Side-chain swaps in a nanobody against Imm1

The target was the immunity protein Imm1 from Allokutzneria, or possibly one domain of it. The site was a stretch of strands bearing both hydrophobic and charged side chains, bordered by loops rich in acidic residues.

Target sequence: MVVKINSFRGGQEDPHAMTSVDVSYRSQVNGKWLEHLERINATLFDRMLAGRLPEVGRHGAIIRHRHRPVDDRDPSERELIFGVRNGRAALYYTDETGAWYSRGPTPASPDELVYADLEFPAHCEISLINLAHALAEFFDTQTRPACVSWQEADF

Starting nanobody sequence: EVQLLESGGGEVQPGGSLRLSCAASGFKFRHATMSWYRQAPGKQREWVSTIRLINFTYYAESVKGRFTISRDNAKNTLYLQMSSLRAEDTAVYYCAARVPRRSQGKMVRYWGQGTLVTVKP

Modelled complex:
């Protein structure tokens, strides 16, 4: 018999068993910047992956796991930042051990290496599908996604 | 080499304002997470504010609404605008940067030497 821990919980979800993340991003309306902070659970996260990545990533987005309120301490360093431009994406991941840029198979032109208002290395670009897989893995594991390739940042 | 040089400290009356600056060099300023910390005499260093990539900002509860962190990426300079200052804000204020260092295999936090802010009783 294969036992899944979550499959044997009682008839109501334990609030501590539900995973959620904070998603911070910006939009621009009539020349004004609007800042967004959304605390989203797995259902809303899946909806974001399915249809909102170009919108959310247009000017850069930060995803952080939130296991407790972060109101009296320096924010967690375990973050995933992504940008989306012209149907392409780039990722920047940080934790207590370092920082990494995504690594894709094809170099972009130098004029197209700005994502999330950051300059990325030439081999940074990945597909939106691979972005979605990486974001899903980060949601589930709280660690650097293994489903994409990475290159170390050193600056 | 990484350098962080704070300035703008001084004496001020309660309710007054000061603007701290931190000139940075030796790393990609735009990519780094930048923070202000402070240390009052006899106390541990405490976090004040952080500015992340793409300019998202975070504040300790004790300073929300009174302090504003900002950065000028063209000048490699971090700022802290302090308003409505109180006696309990008296401290040495430190600029901090978190920078990945491949040669050290880790994320390294660098500190400035600090600038003193004194709010008169």

At the start, the binder's CDR2 lay across the strands, while CDR1 and CDR3 met near the target's terminal Phe155. Residues were numbered sequentially along each chain, not by an antibody scheme. All structures and binding outcomes were predicted, not measured, and may be mistaken. Each candidate was built on the working design, meaning the best one so far, and its swaps were kept only if it scored higher.

The first candidate, H31Y+T50K+R98G, scored below the starting design. Binder His31 had hydrogen-bonded to target Tyr101 and the Glu119 backbone, binder Thr50 had bonded to target Asp74, and binder Arg98 had paired with target Glu77. The new complex could not be modelled reliably, so the damage could not be traced to any one swap.

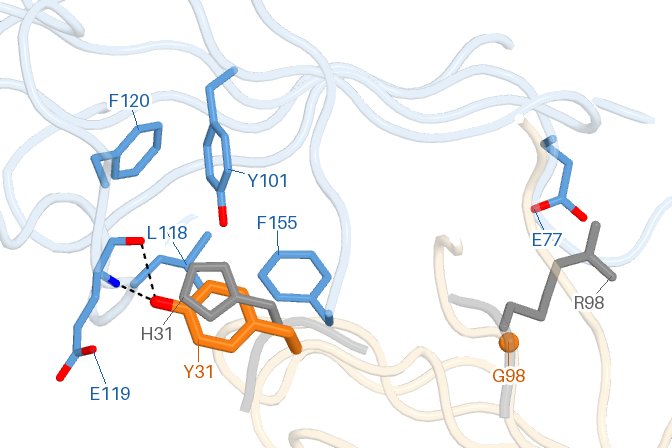
H31Y and R98G near target Glu77, Tyr101 and Glu119, with old side chains in gray, new ones in orange and target residues in blue. Throughout, dashed lines are the polar contacts of just the one model drawn; the text goes by what most predictions agree on, which may be fewer bonds.

K28L+H31L+F56D also scored below the working design. Binder Lys28 and His31 had rested against target Phe155, and binder Phe56 had covered target Ser24, Tyr25, Arg26, Glu35 and Ile62. No dependable structure emerged. Replacing that ring with a carboxylate near target Glu35 was one plausible cost.

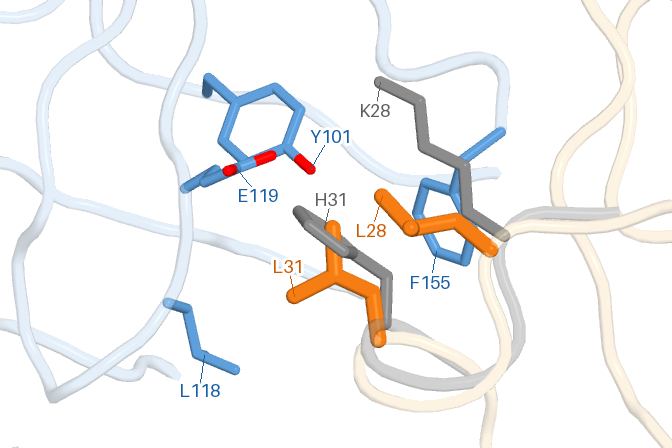
H31L and K28L with target Tyr101, Leu118, Glu119 and Phe155.

Y58E alone scored level with the working design and was not kept. Binder Tyr58 had hydrogen-bonded to target Arg64 and leaned on it and Pro75. Glutamate formed a salt bridge with the same arginine, perhaps just repaying the lost ring packing.

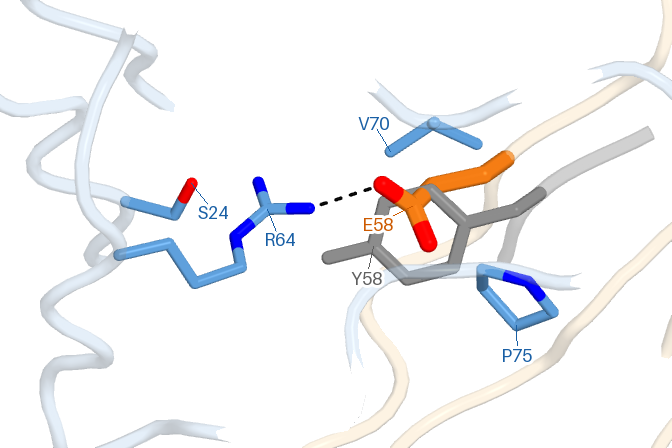
Y58E beside target Ser24, Arg64 and Pro75.

With R52A+Y58T, the candidate fell far below the working design. Binder Arg52 had formed a salt bridge with target Glu79 and bonded to the Ser76 backbone, while binder Tyr58 had held target Arg64. Shortening both probably removed much of CDR2's polar attachment, although there was no trustworthy model to confirm it.

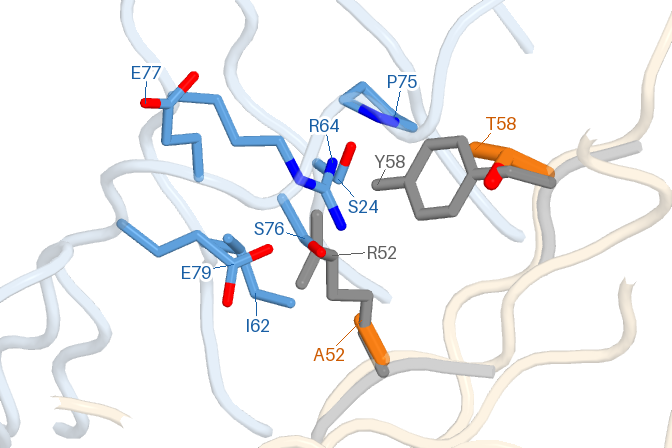
R52A and Y58T among target Arg64, Pro75, Ser76 and Glu79.

K28Y made no clear difference. The tyrosine stayed against target Phe155 and gained a hydrogen bond to target Glu119, but the backbone bond that binder Lys28 had made with Phe155 disappeared. It looked like an even trade.

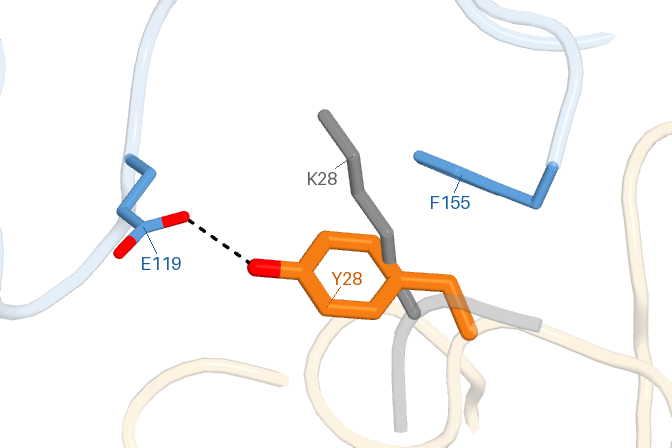
K28Y next to target Glu119 and Phe155.

Next came T50K+L53Y+G105L, which scored below the working design. Binder Lys50 turned a hydrogen bond with target Asp74 into a salt bridge. Binder Tyr53, however, left target Ile81 and Tyr92, where leucine had sat, and lay against Asp117 and Leu118. The neighbouring binder Ile54 also lost some packing, suggesting that the ring fitted poorly. Binder position 105 only grazed target Thr97 either way.

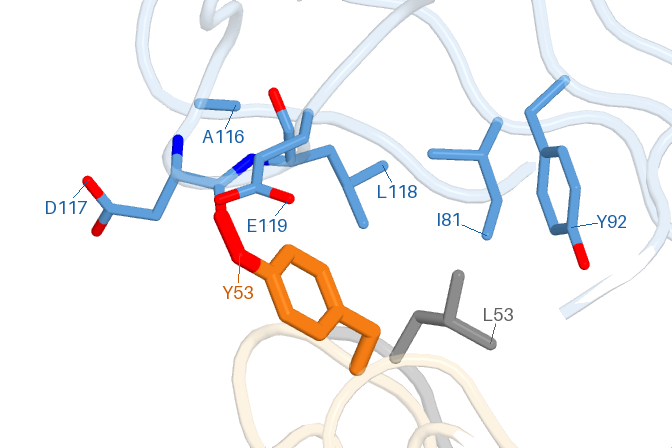
L53Y with target Ile81, Tyr92, Asp117 and Leu118.

R52Y scored about the same as the working design, so arginine stayed. The salt bridge to target Glu79 became a hydrogen bond, and the ring settled against target Ile62 and Arg64. A positive charge seemed dispensable here when the replacement could both pack and reach the acid.

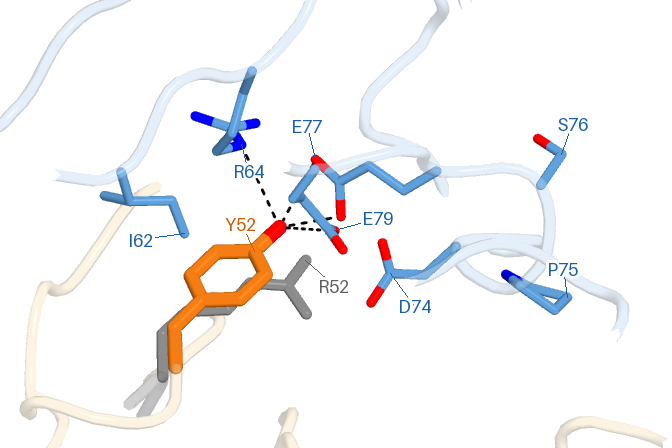
R52Y facing target Ile62, Arg64 and Glu79.

The N55G candidate likewise came out even. Binder Asn55 had made no lasting contact, and glycine only brushed target Arg26 and Glu35, so there was apparently little to lose with the side chain.

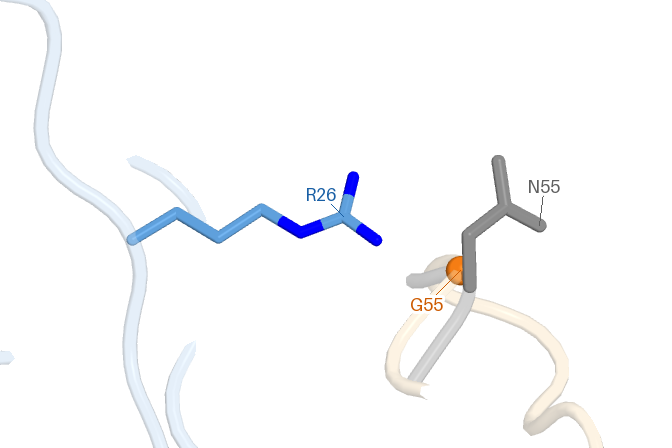
N55G near target Arg26.

K28I+P100N landed below the working design. Binder Ile28 still touched target Phe155 but lacked the backbone bond. Binder Asn100 kept proline's contacts with target Ala99 and Phe155 and bonded to the Ala153 backbone. Nearby, binder His31 and Val99 lost packing. Proline restricts a loop's shape, so removing it may have loosened this corner, though that swap was never tested alone.

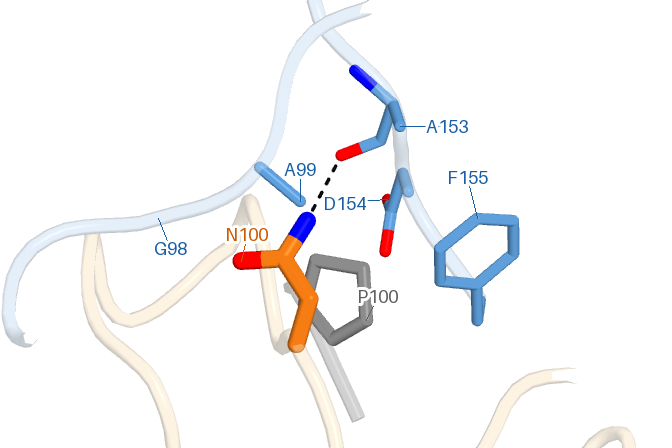
P100N among target Gly98, Ala99, Ala153 and Phe155.

I54L+R102K scored on a par with the working design. Binder Leu54 covered target Gly60, Ala61, Ile62 and Ala116, just as isoleucine had. Binder Lys102 gave up arginine's salt bridge to target Glu152 but stayed against it and made a backbone hydrogen bond to target Asp154. Both swaps largely preserved the local chemistry.

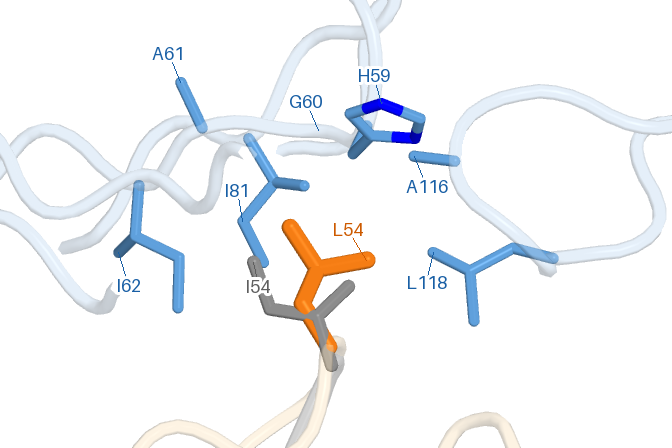
I54L over target Gly60, Ala61, Ile62 and Ala116.

For K28W+L53K, the result was again a tie. Binder Trp28 lay on target Phe155 without the earlier backbone bond. Binder Lys53 retained leucine's contacts with target Ile81, Tyr92 and Leu118 and added a hydrogen bond to Tyr101. Its long hydrocarbon stem presumably stood in for leucine.

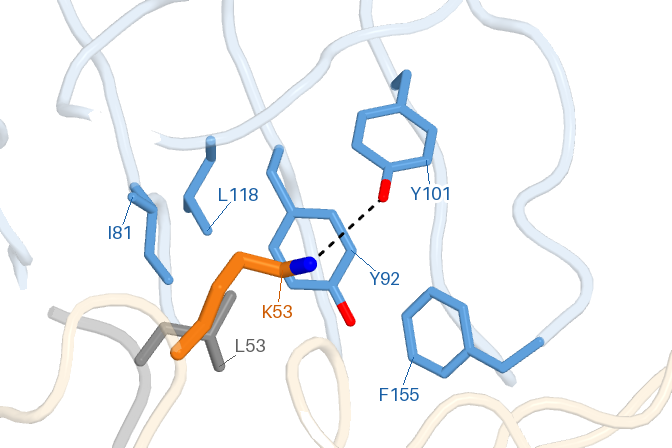
L53K alongside target Ile81, Tyr92, Tyr101 and Leu118.

I54L+R98L also roughly matched the working design. Binder Leu54 held most of its patch, though not target Ile62. Binder Leu98 lost the salt bridge to target Glu77 and found no stable partner, which suggested that this ion pair contributed little.

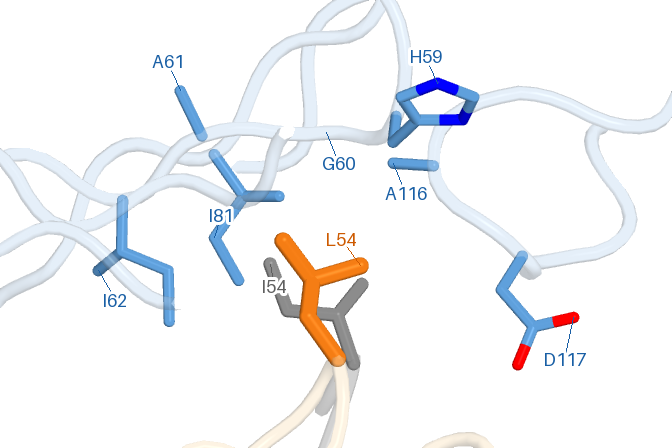
I54L with target Gly60, Ala61, Ile62 and Ile81.

The candidate carrying R30F+F56T+M107N scored below the working design. Binder Phe30 lost arginine's salt bridge to target Asp117, and binder Thr56 hardly reached the strand surface that phenylalanine had covered. Binder Asn107 replaced some of methionine's packing with hydrogen bonds to target Thr94 and the Asp95 and Glu96 backbone, apparently too little to compensate.

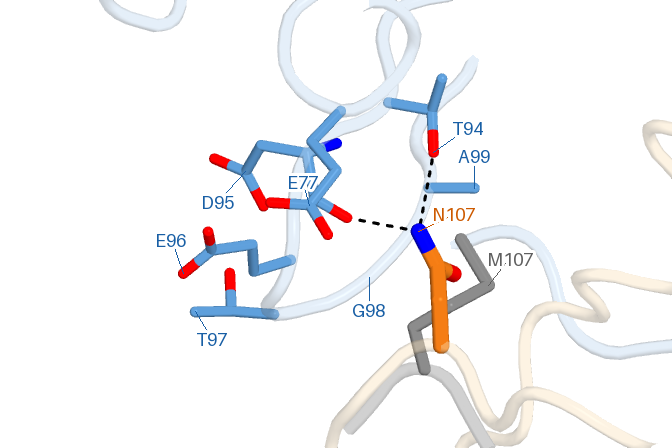
M107N along target Thr94, Asp95, Glu96 and Gly98.

S35R+Y58L came in below the working design as well. Binder Ser35 had only skimmed target Asp74, whereas arginine paired with target Glu77. Binder Leu58 lost tyrosine's hold on target Arg64 and Pro75. Unlike glutamate, leucine offered that arginine no polar partner, a possible cause, although the added bulk at binder position 35 could also have mattered.

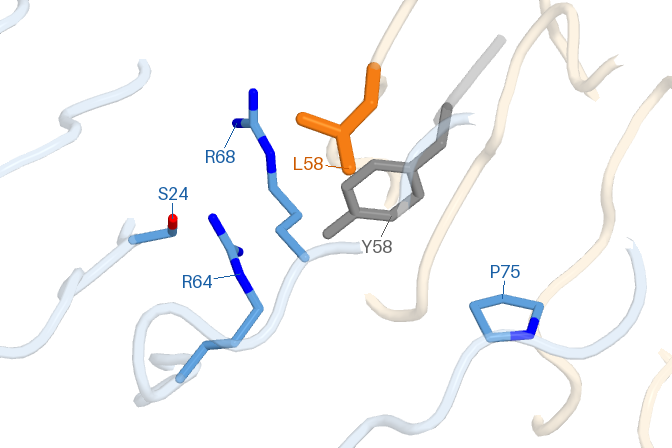
Y58L near target Ser24, Arg64 and Pro75.

H31N+R52Y+N55G scored above the working design and replaced it. Binder Tyr52 again exchanged the salt bridge for a hydrogen bond to target Glu79 and packing against Ile62 and Arg64. Of histidine's contacts, binder Asn31 kept only target Phe155, and binder Gly55 scarcely met target Arg26. Elsewhere, binder Ile54 reached target Ile81 and binder Arg98 paired with target Glu79. R52Y and N55G had each been neutral alone, which pointed to H31N or to the combination. The asparagine's own contacts did not explain the gain.

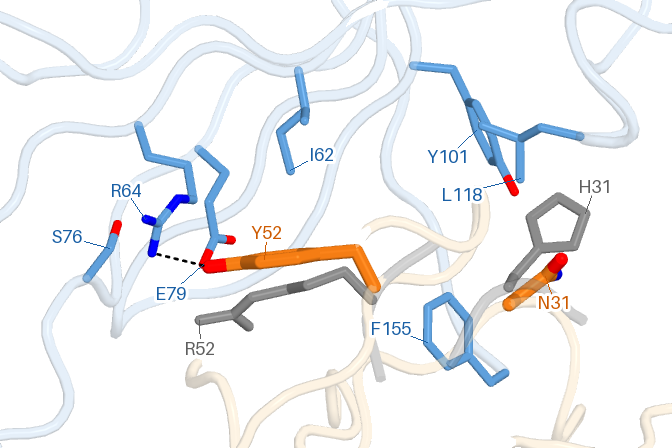
R52Y and H31N with target Ile62, Arg64, Glu79 and Phe155.

On this new background, A32G+F56W scored below the working design. Binder Trp56 kept all of phenylalanine's partners and added target His36, while binder position 32 remained at the fringe of target Phe155. Binder CDR3 lost contacts with target Thr94 and the Phe155 backbone. The larger ring or the more flexible glycine may have shifted the fit, but the local contacts gave no clear cause.

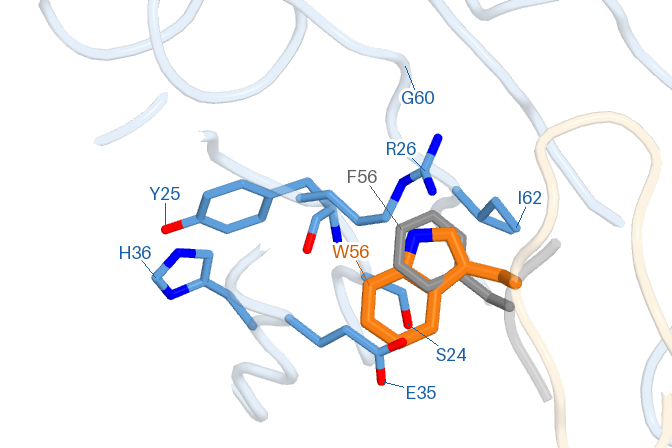
F56W against target Tyr25, Arg26, Glu35, His36 and Ile62.

L53G+M107L scored above the working design, and both swaps were carried forward. Binder Gly53 gave up leucine's packing on target Ile81 and Tyr92 and only grazed Leu118. Binder Leu107 touched target Gly98, where methionine had also reached Thr94, Glu96 and Ala99. The gains lay in CDR1: binder Asn31 engaged target Leu118 and the Glu119 backbone, and binder Lys28 recovered its backbone bond to target Phe155. Making room may have let that loop settle, but neither swap could be credited separately.

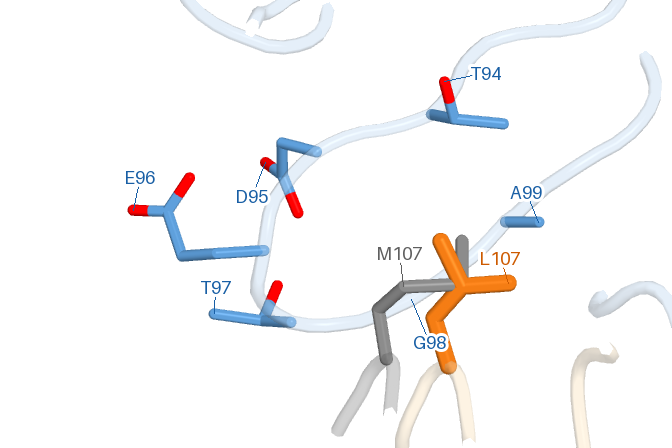
M107L beside target Thr94, Glu96, Gly98 and Ala99.

Y58E, applied to this working design, scored above it and was kept. Binder Tyr58 had bonded to target Ser24 and rested on Arg64, and glutamate again formed a salt bridge with that arginine. The same swap had been neutral when binder position 52 was arginine, whose positive charge then sat close to target Arg64. Having tyrosine there may have let the bridge pay off, though other residues had changed too.

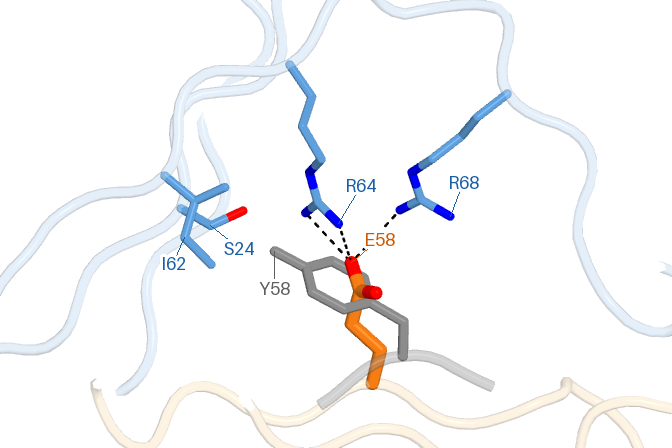
Y58E with target Ser24, Ile62 and Arg64.

The best design overall was H31N+R52Y+L53G+N55G+Y58E+M107L. It scored far above the start, and its interface was predicted with confidence.

Final nanobody sequence: EVQLLESGGGEVQPGGSLRLSCAASGFKFRNATMSWYRQAPGKQREWVSTIYGIGFTEYAESVKGRFTISRDNAKNTLYLQMSSLRAEDTAVYYCAARVPRRSQGKLVRYWGQGTLVTVKP

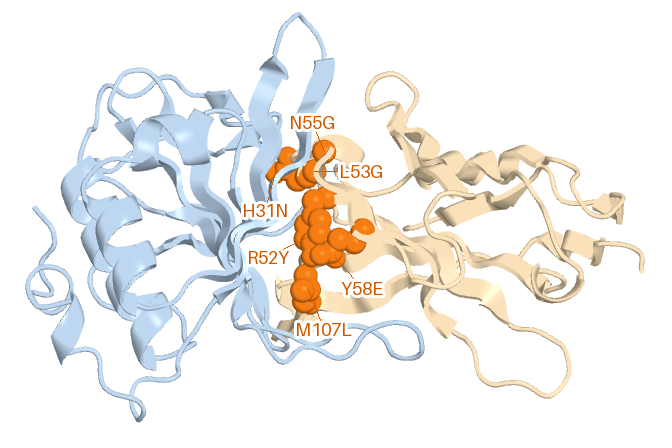
The whole final complex, with the target in pale blue, the binder in pale orange and side chains that differ from the start as orange spheres.

Against the target's strands, the predictions favored a CDR2 that combined hydrophobic cover with well-placed polar groups. Binder position 54 suited isoleucine or leucine over target Gly60, Ala61 and Ala116, and position 56 suited phenylalanine across target Tyr25, Glu35 and Ile62. Binder Tyr52 and Glu58 did best together, addressing target Glu79 and Arg64, and glycine was accommodated at binder positions 53 and 55.

Around that centre, the favored design set binder Lys28, Asn31, Val99 and Pro100 against target Phe155, and binder Leu107 on target Thr94 and Gly98. Positive side chains met the acidic rim: binder Lys28 and Arg30 paired with target Glu119, and binder Arg101, Arg102 and Arg109 with target Asp154, Glu152 and Asp74, respectively.

The predictions argued most strongly against shortening binder positions 52 and 58 together. They also disfavored candidates that replaced binder Arg30, Phe56 or Pro100, or introduced tyrosine or leucine at 31, lysine at 50, tyrosine at 53 or leucine at 58, though each warning came from combined swaps. An added salt bridge or a larger side chain did not by itself ensure better predicted binding, and a swap's value could depend on the rest of the binder.